# Editing a minibinder against integration host factor subunit beta

The only tyrosine in this target, bacterial integration host factor subunit beta, sits on a helix at one side of the binding site. Nearby are a largely hydrophobic helical surface and a strand with backbone groups available for pairing. The binder is a 69-residue miniprotein.

Target sequence: MTKADIVDIISKGTGLTKLETAAVIDGFLATVSYALQNGKRVEIRGFGTFCLRERKEKHVPNPRTGKMMIIPHRIVPDFKPSPQLKNTVMEGMKKSGKFVSRTEESQTDIFSELDRLE

Starting binder: SREKSERYLAAIREAVAQRPSGTLTFEDVVEIVAAAAPRLFGRPDYRPLTEDTLRRMFSLLGPDFGERQ

Folding the sequences together gives this model.
Amino acid sequence: MTKADIVDIISKGTGLTKLETAAVIDGFLATVSYALQNGKRVEIRGFGTFCLRERKEKHVPNPRTGKMMIIPHRIVPDFKPSPQLKNTVMEGMKKSGKFVSRTEESQTDIFSELDRLE
Amino acid sequence: SREKSERYLAAIREAVAQRPSGTLTFEDVVEIVAAAAPRLFGRPDYRPLTEDTLRRMFSLLGPDFGERQ
């Protein structure tokens, strides 16, 4: 799914033109980018937080040559999903049959058994 | 056009930099985009992208997104 596909879906769902819809999407992406460039965060309640993450310098073997190399210290953009988004994604995966959690019932049984032992 | 797109993006960049908080909320994003949009369409009085319209668009993105679900 591309940005153009997203613009088409939202344009049809809102009745706004593709030009207007693209402007909003570009504006949102630009706002996030400029905020991170300024060391700020963008917090979208119910969705997640766009932020910066510091990556430490690493000394690792080069997988091609086997010789040690240095991965430098750097700052990268990051996204921290909200609990609501995480739950929505998992429910959608279960509903479509793409994920079936065996531990969901086991976790319930474990808690029930722990309560009985007390 | 390219010129209008550049003015639109520049207005967003300046608005972000001028915000005193280290955290932008959804409300901040809506306000910044709505204020910048007239530059893209070449008219200072152009108002097709109101805050209410933008909230409707964002509410289609998922549960609780846009705070009004």

All structures here are computed, and every change in binding is a model's prediction rather than a measurement. Each trial is compared with the reference, the best design so far, which begins as the starting binder.

## Leucine 54 to alanine

Changing leucine 54 to alanine is probably neutral for predicted binding. Leu54, in the binder's third helix, rests against target Val24. Alanine loses that contact, and neighboring Met57 leaves target Leu16 and Thr21, so these contacts appear dispensable.

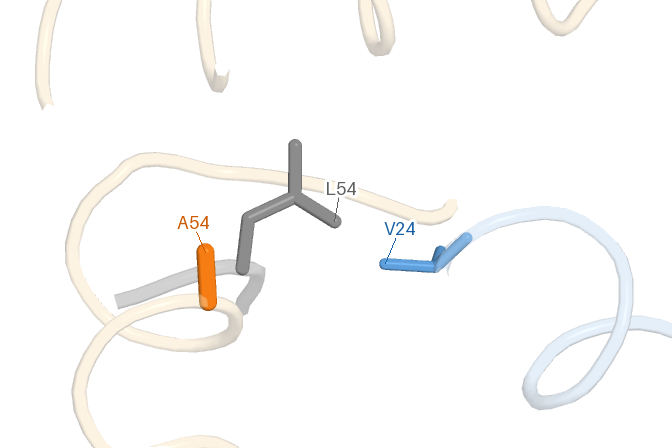
Leucine 54 to alanine beside target Val24, with the old side chain gray, the new one orange and target residues blue. Throughout, dashed lines are the polar contacts of just the one model drawn; a bond that most other predictions lack is treated as absent in the text.

## Leucine 54 to proline, phenylalanine 58 to aspartate

The expected effect of leucine 54 to proline with phenylalanine 58 to aspartate is detrimental. Both originally touch target Val24, and Phe58 also meets target Phe28. Neither replacement holds a contact. Proline may distort the helix, and aspartate brings charge to a greasy patch, but their effects cannot be separated. The pair is dropped.

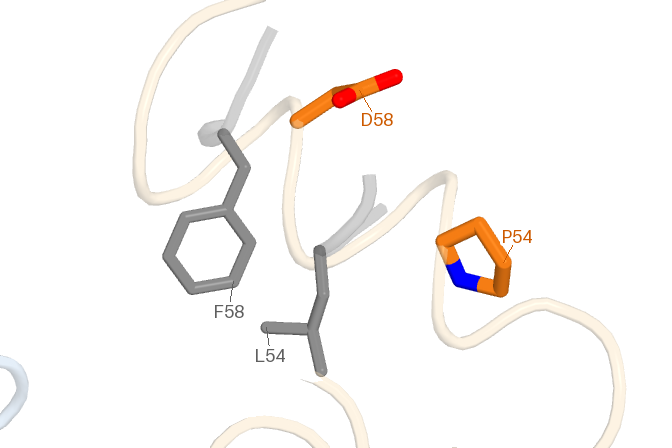
Leucine 54 to proline and phenylalanine 58 to aspartate, with the old binder overlaid on the new pose and no target residue near enough to draw.

## Leucine 60 to serine

The model says leucine 60 to serine leaves the interface about as strong. Leu60, in the third helix, lies over target Gly13, while serine only grazes target Ile10. A large hydrophobic side chain seems unnecessary here.

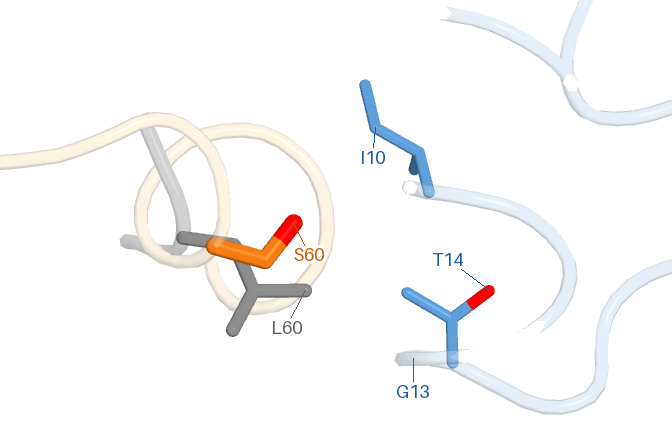
Leucine 60 to serine near target Ile10, Gly13 and Thr14.

## Leucine 9 to methionine, phenylalanine 65 to leucine

Predicted binding after leucine 9 to methionine and phenylalanine 65 to leucine is on par with the reference. In the first helix, Leu9 skims target Ala30 and Tyr34, whereas methionine settles against Asp26 and Ala30. In the fourth helix, Leu65 keeps the phenylalanine's contacts with target Ile44 and Phe47, suggesting that a nonaromatic hydrophobe can serve.

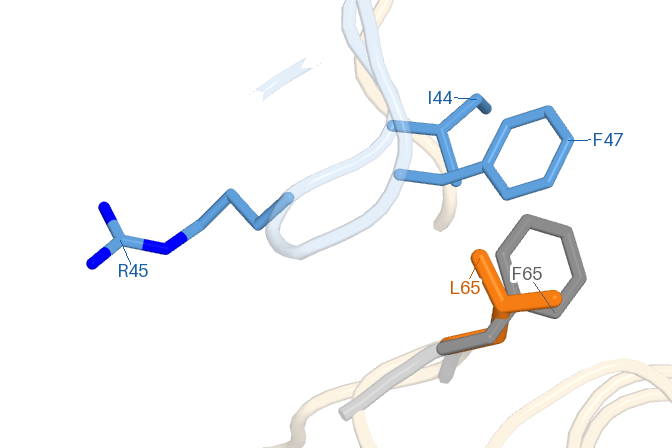
Phenylalanine 65 to leucine beside target Ile44, Arg45 and Phe47.

## Leucine 24 to valine

The computed outcome of leucine 24 to valine is essentially no change. This binder strand residue makes backbone hydrogen bonds to target Arg41 and Glu43 and leans on Val42. Valine keeps all of that and also touches target Lys40. It suits strands well, which may help preserve the pairing.

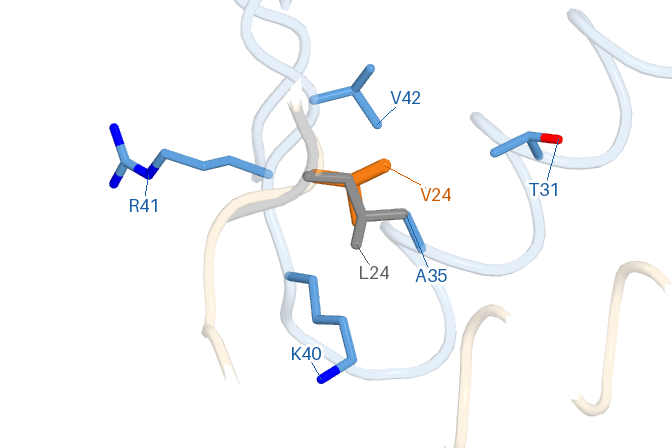
Leucine 24 to valine among target Thr31, Ala35, Lys40, Arg41 and Val42.

## Phenylalanine 26 to tryptophan, aspartate 64 to serine

Phenylalanine 26 to tryptophan with aspartate 64 to serine is probably neutral in the model. At the start of the second helix, Trp26 retains the backbone bond to target Glu43 and the contact with Ile44, and also reaches Phe28. In the fourth helix, Asp64 only brushes the target, while serine bonds to the backbone of target Arg45 and touches Gly46. The extra contacts bring no net advantage.

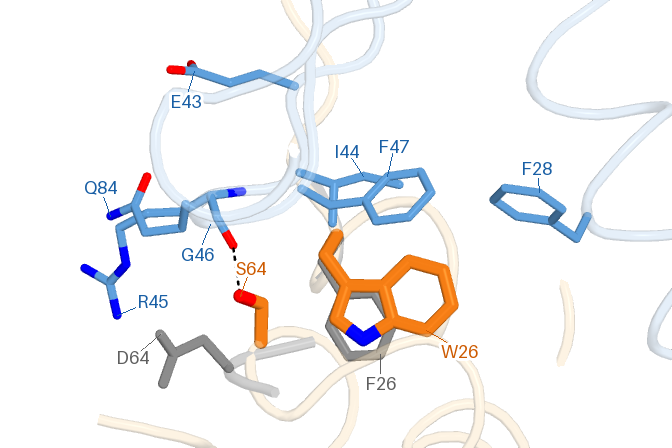
Phenylalanine 26 to tryptophan and aspartate 64 to serine near target Phe28, Glu43, Ile44, Arg45, Gly46, Phe47 and Gln84.

## Leucine 60 to glutamine

No effect on affinity is expected from leucine 60 to glutamine. Like leucine, glutamine covers target Gly13, and it adds a hydrogen bond to that residue's backbone. With serine also tolerated, this position looks permissive.

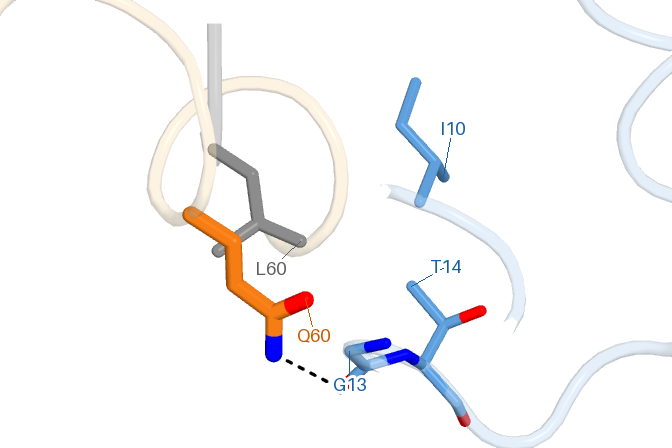
Leucine 60 to glutamine near target Ile10, Gly13 and Thr14.

## Glutamate 67 to glutamine

According to the model, glutamate 67 to glutamine leaves the interface intact. Neither side chain keeps a target contact from this spot in the fourth helix, which probably explains why removing the charge matters little.

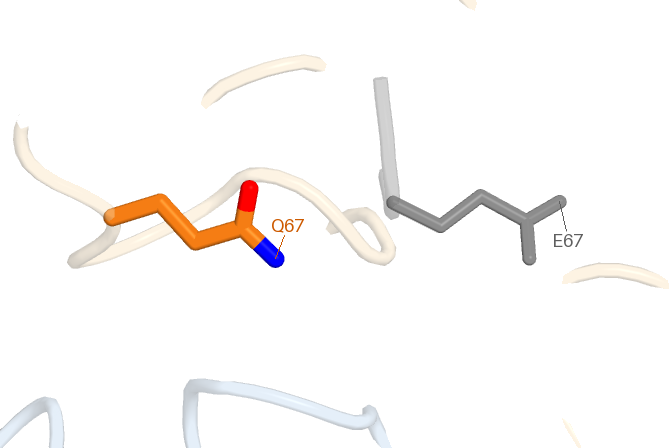
Glutamate 67 to glutamine, with the old binder overlaid on the new pose and no target residue in drawing range.

## Valine 16 to tyrosine, glutamate 67 to tryptophan

After valine 16 to tyrosine and glutamate 67 to tryptophan, predicted binding is far worse than the reference. Val16, in the first helix, nestles among target Thr31, Tyr34, Ala35 and Lys40. Tyrosine keeps only Ala35. Binder Ile12 also loses target Ala30 and Thr31, and binder Arg19 loses its backbone bond to Lys40.

Position 67 stays out of contact, so the likelier cause is a ring too bulky for the valine's niche, although that edit is not tested alone. Neither edit is kept.

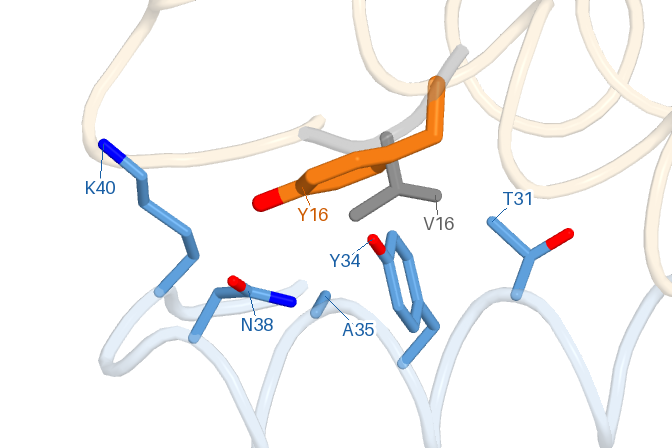
Valine 16 to tyrosine among target Thr31, Tyr34, Ala35, Asn38 and Lys40.

## Leucine 54 to alanine, aspartate 64 to glutamate

Leucine 54 to alanine with aspartate 64 to glutamate yields no real change in predicted engagement. Ala54 again gives up target Val24, and Glu64, like the aspartate, only skims target Arg45. A new hydrogen bond from binder Arg13 to target Gln37 comes with no overall gain.

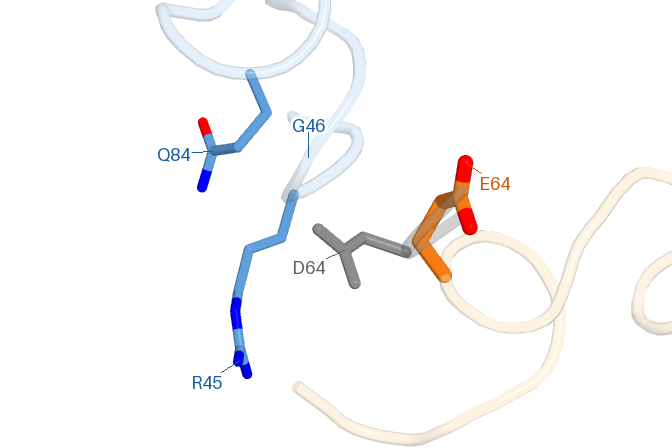
Aspartate 64 to glutamate near target Arg45, Gly46 and Gln84.

## Alanine 17 to arginine, phenylalanine 26 to tyrosine

Alanine 17 to arginine with phenylalanine 26 to tyrosine is another probably neutral change in predicted binding. In the first helix, Ala17 grazes target Asn38, and arginine adds only a glancing touch on Lys40. Tyr26 preserves the backbone bond to target Glu43 and the packing against Ile44, as tryptophan does.

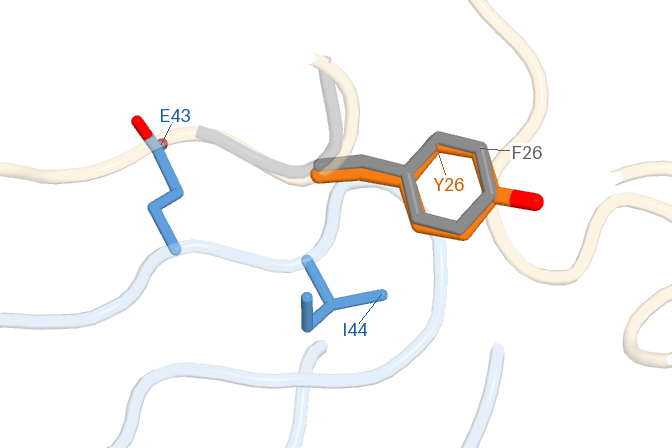
Phenylalanine 26 to tyrosine beside target Glu43 and Ile44.

## Phenylalanine 41 to arginine, leucine 49 to valine

The expected effect of phenylalanine 41 to arginine with leucine 49 to valine is beneficial. Binder Phe41, in the second helix, lies against target Leu19, Glu20 and Ala23. Arginine only brushes Glu20, so a salt bridge does not explain the gain. In the following loop, position 49 trades target Val24 for Leu16.

The third helix also rearranges its contacts. Binder Thr53 gains target Val24, Leu54 gains Phe28 and Arg56 gains Thr14, while Met57 leaves Thr14, Leu16 and Thr21. This helix may be better seated, but neither edit can be credited alone. Both carry forward into the new reference.

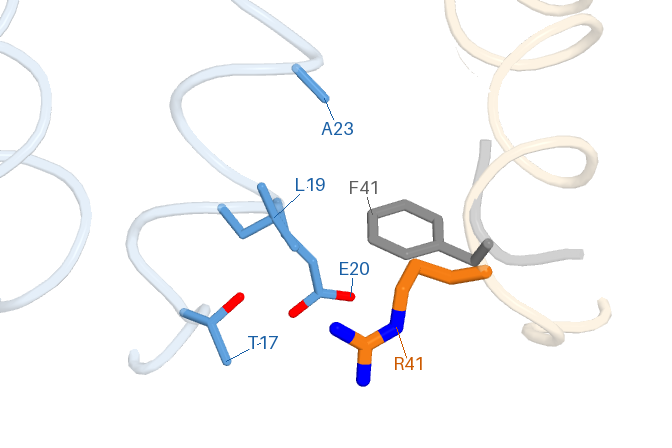
Phenylalanine 41 to arginine near target Thr17, Leu19, Glu20 and Ala23.

## Isoleucine 12 to aspartate, valine 16 to aspartate

The model says isoleucine 12 to aspartate with valine 16 to aspartate greatly weakens the interface. In the reference, Ile12 covers target Gly27, Ala30, Thr31 and Tyr34, and Val16 meets Thr31, Tyr34 and Ala35. The variant cannot be placed reliably, so its contacts are unknown. Burying two carboxylates on this largely nonpolar face would plausibly be costly. The reference stands.

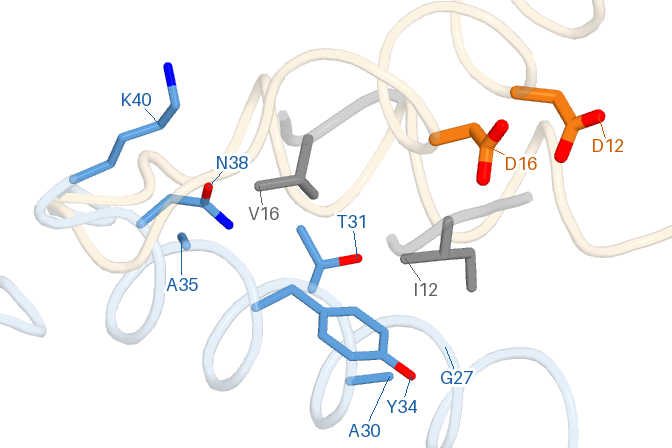
Isoleucine 12 and valine 16 to aspartate, overlaid on the earlier pose near target Gly27, Ala30, Thr31, Tyr34, Ala35, Asn38 and Lys40.

## Arginine 43 to glutamate

Predicted binding after arginine 43 to glutamate is about level with the reference. This binder loop arginine forms a salt bridge with target Glu20, and glutamate makes no lasting contact. The bridge seems to contribute little, perhaps because water competes for both charges.

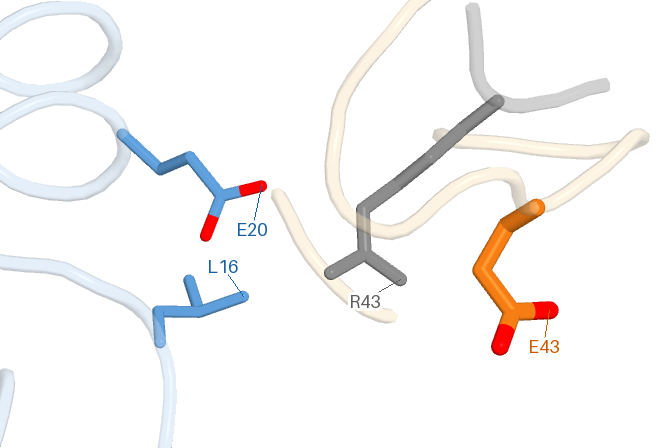
Arginine 43 to glutamate near target Leu16 and Glu20.

## Glycine 62 to serine

The computed outcome of glycine 62 to serine is an improvement. Gly62, in the loop before the fourth helix, has no stable target contact. Serine rests against target Phe47, and binder Asp64 gains a hydrogen bond to target Thr88. The small side chain may both fill space and steady the loop. This single edit joins the reference.

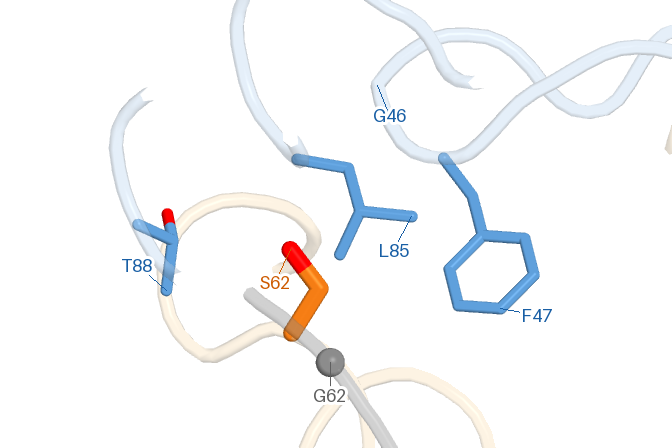
Glycine 62 to serine near target Gly46, Phe47, Leu85 and Thr88.

## Threonine 25 to isoleucine, arginine 41 to glutamine

Threonine 25 to isoleucine with arginine 41 to glutamine probably leaves predicted binding unchanged. Either side chain at binder strand position 25 just skims target Glu43. Binder Arg41 has no steady contact in this reference, and glutamine only grazes target Leu19 and Glu20, so the positive charge appears optional. The pair is not kept.

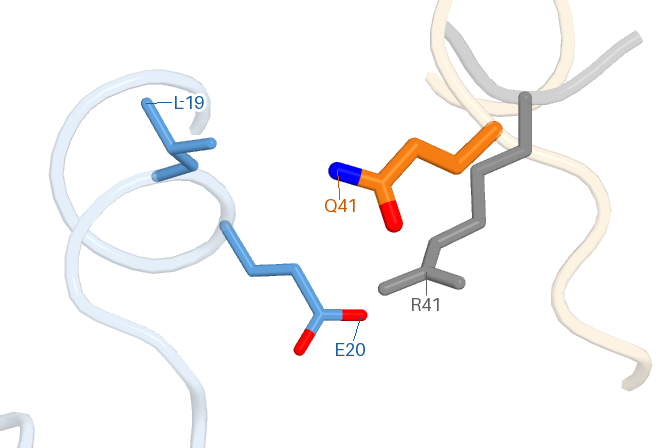
Arginine 41 to glutamine near target Leu19 and Glu20.

## What this target wants from a binder

The best design carries phenylalanine 41 to arginine, leucine 49 to valine and glycine 62 to serine. It is predicted to bind far better than the start, with a confidently modelled interface.

Final binder: SREKSERYLAAIREAVAQRPSGTLTFEDVVEIVAAAAPRLRGRPDYRPVTEDTLRRMFSLLSPDFGERQ

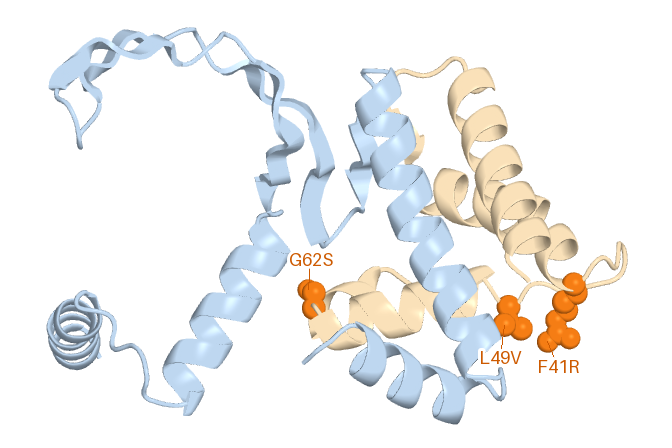
The final complex, with the target pale blue, the binder pale orange and side chains that differ from the start as orange spheres.

The predictions favor compact hydrophobic side chains at binder positions 12 and 16, against the target helix around Thr31 and Tyr34. Favored designs retain backbone pairing from binder positions 22, 24 and 26 to target Arg41 and Glu43. Leucine or valine fits at 24, and phenylalanine, tyrosine or tryptophan at 26.

In the best design, binder Met57 and Phe58 cover target Phe28, while Phe58 and Phe65 meet Ile44. Serine is favored over glycine at binder position 62, beside target Phe47, and Arg41 with Val49 is favored as a pair. Binder positions 43 and 60 tolerate quite different chemistry, and added hydrogen bonds do not reliably help.

The combinations to avoid, according to the predictions, are aspartates at 12 and 16, tyrosine at 16 with tryptophan at 67, and proline at 54 with aspartate at 58.